# Antibody Fv substitutions against an Acidobacteriota peptidyl-prolyl isomerase

Target, a peptidyl-prolyl cis-trans isomerase from unclassified Acidobacteriota, its residues unprefixed: MQWTYRTVATVGCLIALTASSGCSNSPTSPTSVAFSQTDLRAGAGTEAASGKLLTVNYTGWLYDPSKPDQKGLVFDSSIGSAPFTFTLGAGQVIKGWDDGLVGLRVGGLRRLVIPSSMAYGGVRTFAIPPFATLLFEVDLLEVKDPE

Starting Fv, with heavy (H:) and light (L:) chains each numbered sequentially: VH: EVQLQQSGAELVKPGASVKLSCTASGFTYKFYNDHWVKQRPEQGLEWIGRILPKYNNIKYDPKFQGKATITADTSSNTAYLQLSSLTSEDTAVYYCAREQNEIYWGQGTTLTVSS VL: DIVLTQSQKFMSTSVGDRVSVTCKASQNILYGMAWYQQKPGQSPKALIYSASNRFSGVPDRFTGSGSGTDFTLTISNVQSEDLAEYFCQQYSGGKYTFGGGTKLEIK

Modelled complex:
């Protein structure tokens, strides 16, 4: 027997009748969090570039502005398992990683805040609600040429 | 209709290896996790690991590191669990489960390891 | 590592009763908790996600509550078909962990 989730909360914007700029019928309504990257520790080693094979340790949180460092639920981490290896710029990871890890150097630690459009969009898992903004800390361990 | 069909029961000798399969139908989404779960009689559920086939991202519970190998073939929409160096402790029912907006479970595969 | 403890391995109840199954996490997992039902001879079925949200098709007599470390699945107006084992499952930290299970018997 299968279980199907069919109930979706629908959030509509109320149309204000006041003279104010109004609710979401105004283009000035804030979008969710914009993509950003911040180096928490500078690395001195090989620089990550598109086409390189990267090995990282990482932790991913749901972005939650009400929590310290905006770190909500941890939805994934390489800590306690093997480091993760992938080719940068090859679509082997979410767009926020492919764009956001360029220029990180081995030994560096980078914080990424990734809007859902550069991550999983409207797809839900247990840990990741639809349209979630994600926060990662990525520790670059190794950069190699592919092959 | 969304379905997960697992391979049939296995009876194997200690020391052998076995590869269990789980084929999904009725799915078209590119992002999903396929999980493997072990259940022994009168025991709870033990998570073995999962694969995210889109990114070939695989994670194991440490207890199954070296015992289990999870793979996927996206062209046939099939996930695999290989168990090596089988012992009587590997005798169990093994479930696959696909996490994709909902969670769907296979019917289970009984593995018996007996000399 | 996050450990989930279901301190009651067995519970007995009667049709029409209200019963609560508890689960304690070894560390704060916020709302990263799911609940499963497994009837004898059947595959597990998910009941609750995000601590309190029912999956589609799950009767509303099943309710989840709690956050952080203390979680509860409550079954109101217990029915004979609720004879099953109930498991909590956490998904914080990118690894899934199941509780040891609670077998519910119906008198």
């Amino acid at each position: 027997m299968q279980w199907t989730y069919r109930t979706v909360a629908t959030v509509g914007c109320l149309i204000a009748l006041t003279a104010s700029s109004g609710c979401s019928n105004s283009p000035t309504s804030p979008t969710s969090v914009a993509f950003s990257q911040t180096d928490l520790r500078a690395g001195a080693g090989t620089e990550a570039a598109s086409g390189k094979l990267l090995t990282v340790n990482y932790t991913g949180w749901l972005y939650d502005p009400s929590k310290p460092d905006q770190k909500g639920l941890v939805f994934d981490s390489s800590i306690g398992s093997a480091p993760f290896t992938f080719t940068l710029g090859a679509g082997q990871v979410i767009k926020g990683w492919d764009d956001g890890l360029v220029g990180l150097r081995v030994g560096g630690l980078r914080r990424l805040v990734i809007p859902s459009s550069m991550a999983y969009g409207g797809v839900r898992t247990f840990a990741i609600p639809p349209f979630a903004t994600l926060l990662f800390e990525v520790d670059l361990l190794e950069v190699k040429d592919p092959e | 209709e969304v379905q997960l069909q697992q391979s049939g029961a296995e009876l194997v000798k200690p020391g052998a290896s076995v590869k269990l399969s789980c084929t999904a139908s009725g799915f078209t989404y590119k992002f999903y996790n396929d999980h493997w779960v072990k259940q022994r009689p009168e025991q709870g559920l033990e998570w073995i690991g999962r694969i995210l086939p889109k990114y070939n991202n695989i994670k194991y519970d440490p207890k199954f590191q070296g015992k289990a190998t999870i793979t996927a073939d996206t062209s046939s929409n099939t996930a695999y669990l290989q168990l090596s160096s089988l012992t009587s402790e590997d005798t169990a029912v093994y479930y696959c489960a696909r996490e994709q907006n909902e969670i769907y479970w296979g019917q289970g595969t009984t593995l018996t390891v007996s000399s | 590592d996050i450990v989930l403890t279901q301190s009651q391995k067995f519970m007995s109840t009667s049709v029409g009763d209200r019963v609560s199954v508890t689960c304690k996490a070894s560390q704060n997992i916020l709302y990263g908790m799911a609940w499963y039902q497994q009837k004898p001879g059947q595959s597990p079925k998910a009941l609750i996600y995000s601590a309190s949200n029912r999956f589609s098709g799950v009767p509303d007599r099943f309710t989840g509550s709690g956050s952080g470390t203390d979680f509860t699945l409550t079954i109101s107006n217990v029915q004979s078909e609720d004879l099953a084992e109930y498991f909590c499952q956490q998904y914080s930290g990118g690894k899934y962990t199941f509780g040891g299970g609670t077998k519910l018997e119906i008198k």

All structures and binding outcomes here are computed predictions, not measurements.

## Round 1: H:55 and H:101

With Y to L at position H:55 (CDR-H2) and N to H at position H:101 (CDR-H3), predicted affinity falls. H:Y55 rests on Q92, V93 and I94, whereas leucine meets F84 and V93. Histidine keeps the main-chain hydrogen bonds of H:101 to R124 but drops asparagine's additional bond to that residue's backbone. Either substitution could be responsible.

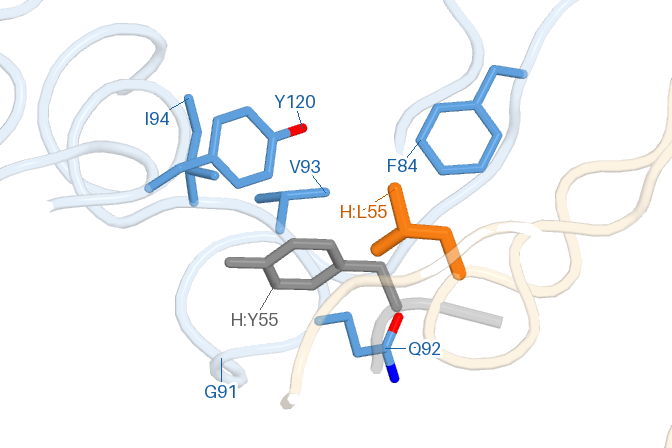
Y to L at H:55 near F84, Q92, V93 and I94, with the old side chain gray, the new one orange and target residues blue. Here and below, any dashes link polar atoms that lie close in one sampled model; only those that persist from model to model count as bonds in the text.

## Round 2: H:55

Y to I at position H:55 is predicted to weaken binding. Isoleucine touches F84, Q92 and V93 but misses I94, and H:F31 loses V123. A short aliphatic side chain probably cannot cover this patch as the ring does.

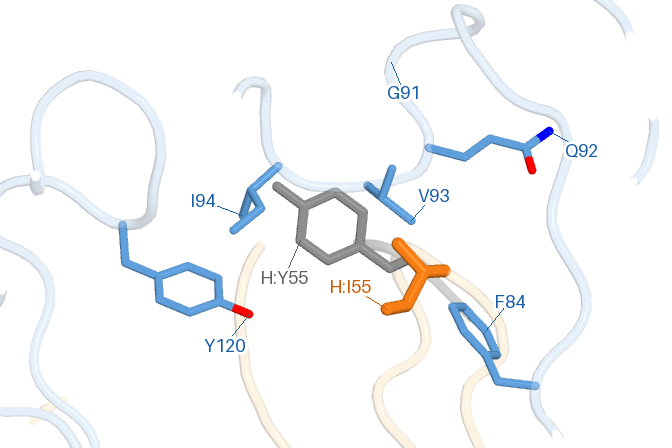
Y to I at H:55, beside F84, Q92, V93 and I94.

## Round 3: L:34

A to N at position L:34 (CDR-L1) is expected to reduce affinity. Both residues only graze F126, but the pose shifts: L:Y36 and L:F55 leave F126, and H:N101 loses a hydrogen bond to the R124 backbone. A larger, polar group may disturb the pocket around F126.

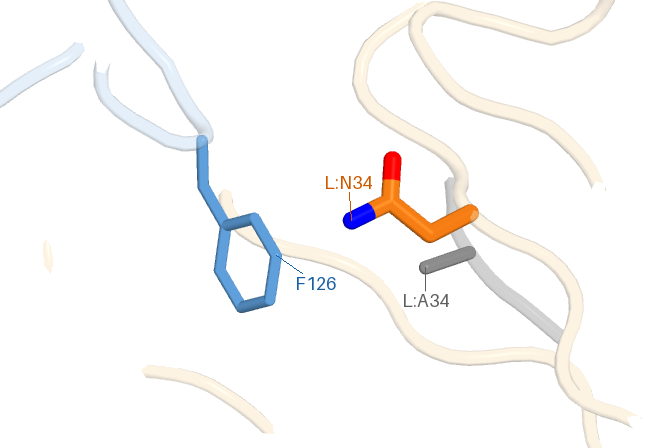
A to N at L:34, next to F126.

## Round 4: H:33 and H:100

Predicted affinity rises with N to Y at position H:33 (CDR-H1) and Q to S at position H:100 (CDR-H3). Tyrosine lies against T125, which asparagine hardly reached. Glutamine brushed R124, and serine brushes both R124 and T125. The added ring packing is a plausible cause, though neither substitution is tested alone. Both enter the baseline.

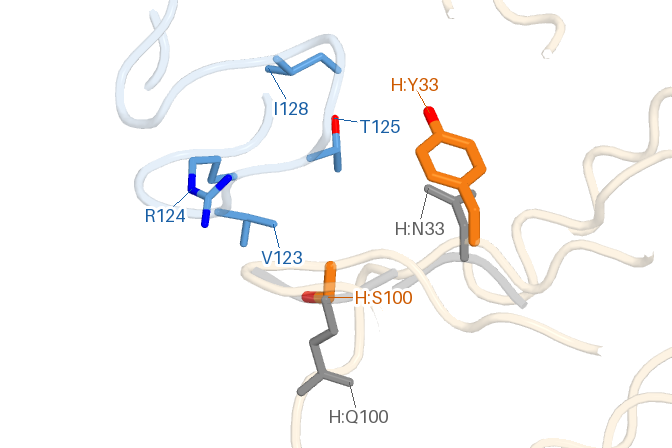
N to Y at H:33 and Q to S at H:100, near V123, R124, T125 and I128.

## Round 5: H:50 and L:32

Pairing R to Q at position H:50 (CDR-H2) with G to K at position L:32 (CDR-L1) is predicted to weaken binding greatly, and the complex cannot be placed reliably. Neutral glutamine cannot reproduce arginine's salt bridge to D76, while lysine adds bulk and charge where glycine skimmed L73. Either could be damaging.

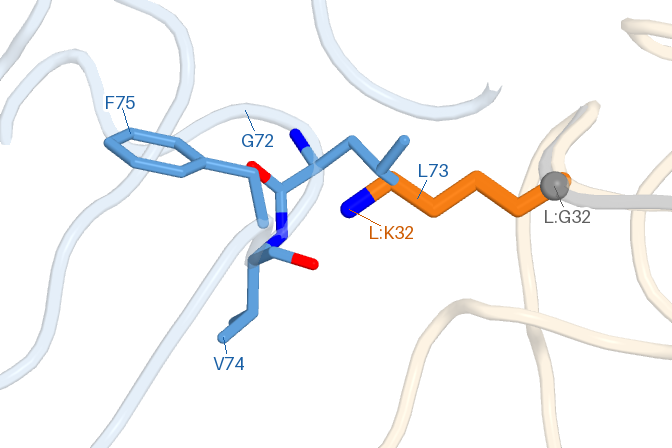
G to K at L:32, overlaid on the earlier design's pose beside G72, L73, V74 and F75.

## Round 6: H:57

N to F at position H:57 (CDR-H2) is expected to reduce affinity. The ring keeps asparagine's contact with F84 and adds V93. However, L:Y49 loses R124, L:Q89 loses F126, and L:Y91 loses its hydrogen bond to the F126 backbone. The extra bulk may unsettle the light chain's fit.

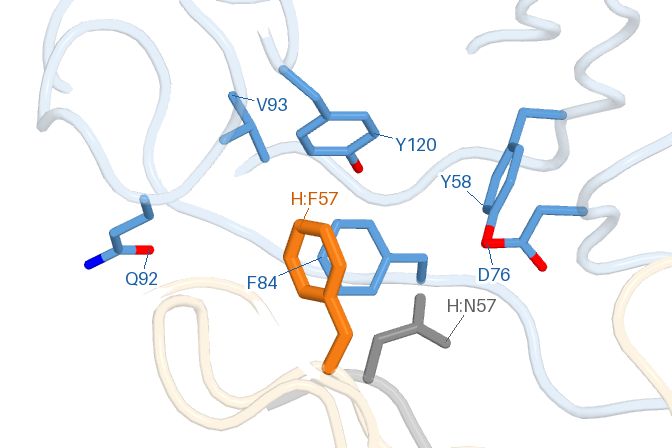
N to F at H:57, near Y58, D76, F84 and V93.

## Round 7: L:30 and L:49

After L to H at position L:30 (CDR-L1) and Y to W at framework position L:49, predicted affinity falls. Leucine sits against G72 and L73, but histidine makes no lasting contact. Tryptophan still meets R124, while L:Y36, L:Q89 and L:Y91 give up interactions with F126. Lost hydrophobic contact and a larger ring are both possible causes.

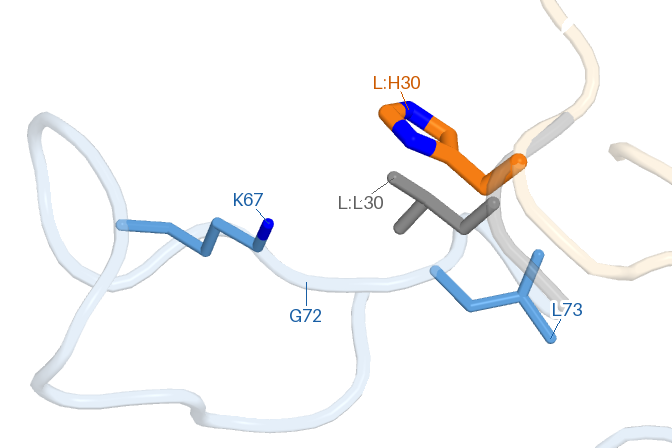
L to H at L:30, near K67, G72 and L73.

## Round 8: H:55

Y to R at position H:55 is expected to reduce affinity sharply, leaving no dependable binding mode. A flexible, charged side chain seems a poor replacement for the ring over Q92, V93 and I94, a largely nonpolar patch.

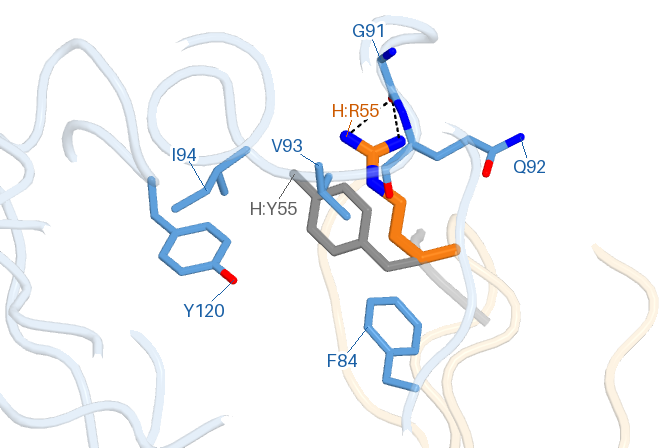
Y to R at H:55, with F84, Q92, V93 and I94.

## Round 9: H:31

F to E at position H:31 (CDR-H1) is predicted to weaken binding. Phenylalanine nestles against Y120, V123 and T125, whereas glutamate only skirts Y120 and V123. L:Q89 also loses F126. A carboxylate is costly to strip of water and probably gains little on this uncharged surface.

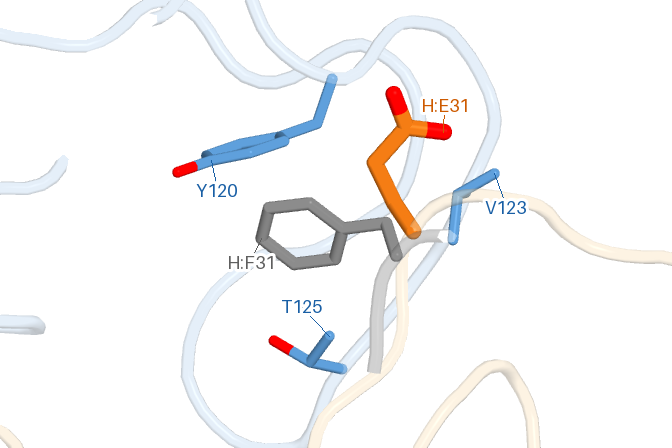
F to E at H:31, facing Y120, V123 and T125.

## Round 10: L:32

With G to R at position L:32, predicted affinity falls steeply and no reliable pose emerges. The space beside L73 may not admit a long, positive side chain. The lysine in round 5 could therefore have been enough to cause that loss, which leaves the contribution of H:R50 unresolved.

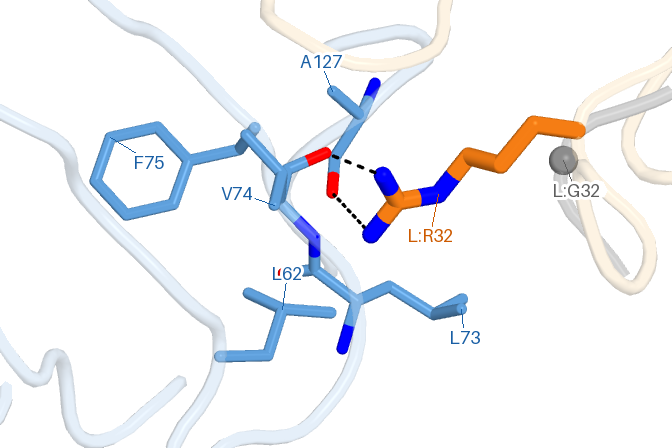
G to R at L:32, among L62, L73, V74, F75 and A127.

## Round 11: H:31

F to N at position H:31 is expected to reduce affinity. Asparagine retains V123 but loses Y120 and T125. Since it is neutral, charge alone is unlikely to explain the glutamate result, and the missing ring is the common factor.

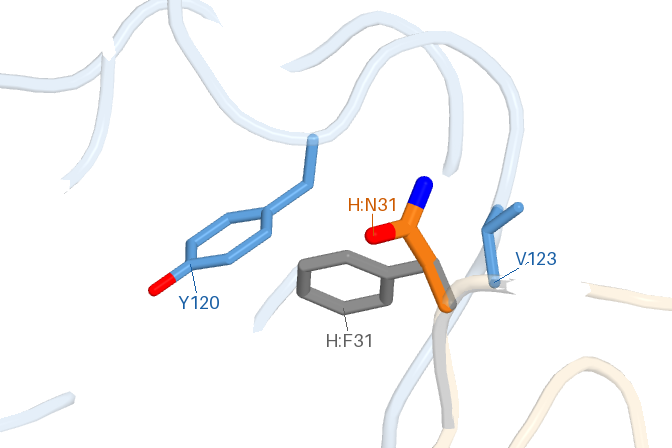
F to N at H:31 near Y120 and V123, with the old binder superimposed on the new pose.

## Round 12: L:49 and L:55

Predicted affinity falls with Y to F at position L:49 and F to Y at position L:55 (CDR-L2). One ring loses a hydroxyl and the other gains one, yet they keep their respective partners, R124 and F126. Only L:Q89's contact with F126 disappears, so the contacts offer little explanation.

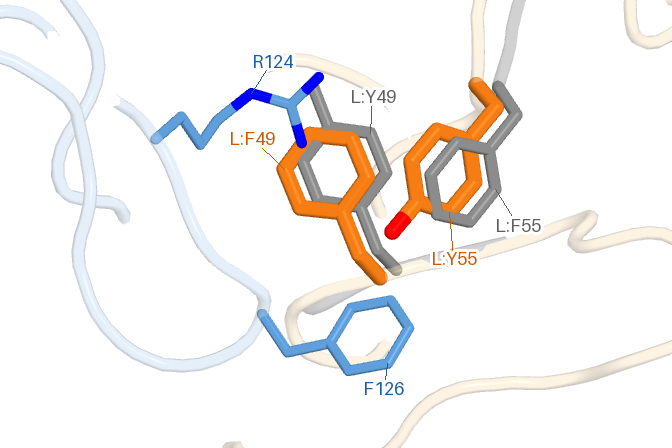
Y to F at L:49 and F to Y at L:55, beside R124 and F126.

## Round 13: H:101

N to S at position H:101 is predicted to strengthen binding. Serine keeps the main-chain hydrogen bonds to R124 and now packs against it, while L:Y49 gains a hydrogen bond to the same arginine. This comes despite lost contacts of H:E99 with T125, L:L30 with G72 and L:Y36 with F126.

Like histidine in round 1, serine lacks asparagine's extra bond to the R124 backbone, so that bond appears dispensable. Its small size may let R124 settle between the chains. H:S101 joins the baseline.

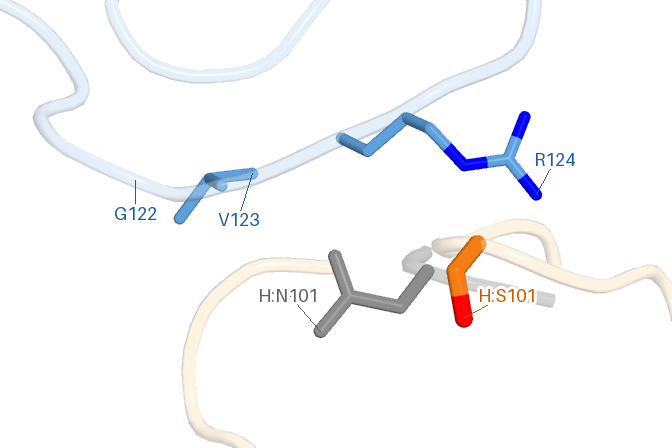
N to S at H:101, alongside G122, V123 and R124.

## Round 14: H:31 and L:95

Combining F to Y at position H:31 with K to L at position L:95 (CDR-L3) is expected to reduce affinity. Tyrosine holds Y120 and V123 but loses T125, and leucine, like lysine, scarcely reaches G80. R124 loses both its packing with H:S101 and its hydrogen bond to L:Y49. This pair alone cannot show which substitution matters.

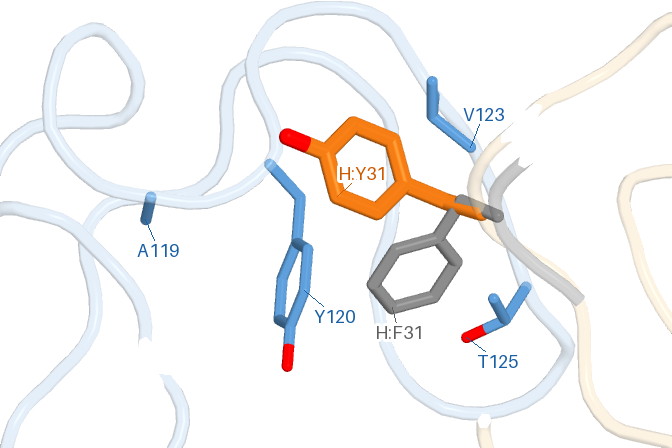
F to Y at H:31, near A119, Y120, V123 and T125.

## Round 15: H:31 and L:30

With F to Y at position H:31 and L to E at position L:30, predicted affinity falls sharply. The losses at T125 and R124 recur. Glutamate trades leucine's packing on L73 for glancing contact with K67, G72 and L73, forming no salt bridge to the lysine.

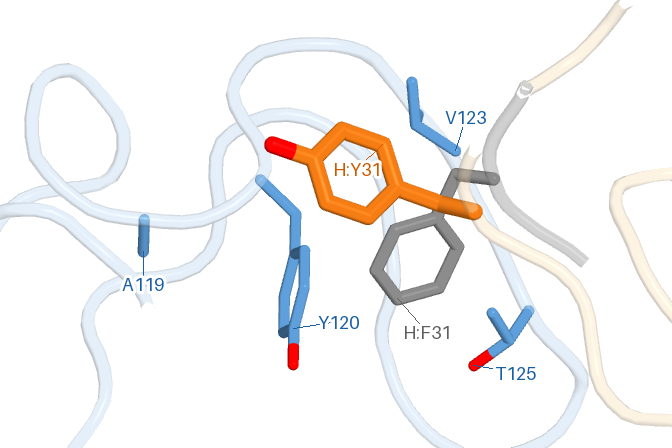
F to Y at H:31, with A119, Y120, V123 and T125 around it.

## Round 16: H:31

On its own, F to Y at position H:31 is predicted to weaken binding greatly. Again the ring loses T125, and L:Y49 loses its hydrogen bond to R124. The added hydroxyl may force the ring out of a snug fit, though these modest changes hardly explain so large a drop. Tyrosine could thus account for round 15 without the glutamate, and L:L95 may have softened the loss in round 14.

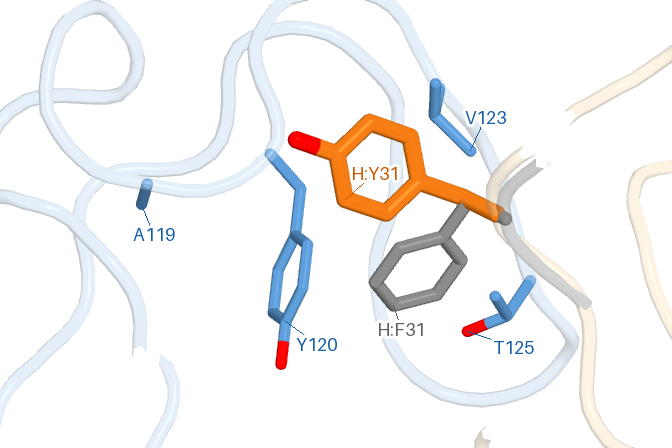
F to Y at H:31, beside A119, Y120, V123 and T125.

## The best design

The round 13 baseline, carrying H:Y33, H:S100 and H:S101, is the best overall. Its interface is confidently modelled, and its predicted affinity is far above that of the starting Fv.

Final sequence: VH: EVQLQQSGAELVKPGASVKLSCTASGFTYKFYYDHWVKQRPEQGLEWIGRILPKYNNIKYDPKFQGKATITADTSSNTAYLQLSSLTSEDTAVYYCARESSEIYWGQGTTLTVSS VL: DIVLTQSQKFMSTSVGDRVSVTCKASQNILYGMAWYQQKPGQSPKALIYSASNRFSGVPDRFTGSGSGTDFTLTISNVQSEDLAEYFCQQYSGGKYTFGGGTKLEIK

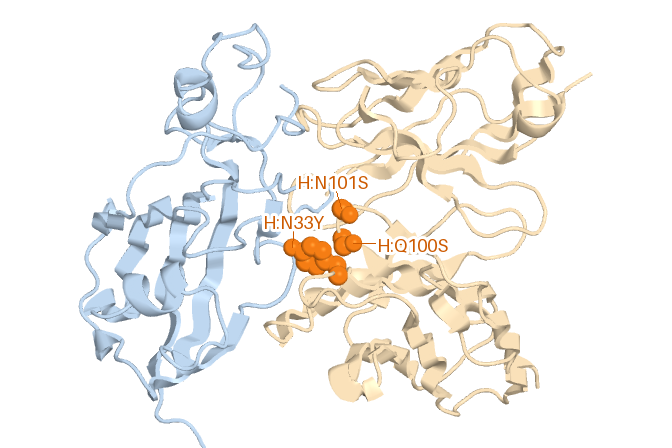
The final complex, with the target pale blue, the binder pale orange and side chains that differ from the start as orange spheres.

## What the target wants

The predictions favor a close fit around the target's R124–F126 loop. R124 suits a small serine at H:101, whose main chain bonds to it, and tyrosine at L:49. T125 is covered by H:Y33, favored together with H:S100. F126 lies against H:E99, H:I103, L:F55 and L:Y91, with H:E99 also bonding to its backbone.

On the flanks, the predictions favor phenylalanine at H:31 against Y120, V123 and T125, and tyrosine at H:55 over Q92–I94 and Y120. Leucine at L:30 suits L73, although it is replaced only in paired substitutions. H:R50 and H:K59 form salt bridges to D76, and L:G93 pairs with the V74 backbone, but none is tested individually.

The predictions disfavor polar residues at H:31, even tyrosine, and aliphatic or positive replacements at H:55. They also argue against a long, basic side chain at L:32, asparagine at L:34 and phenylalanine at H:57, where a new local contact comes with losses around R124 and F126.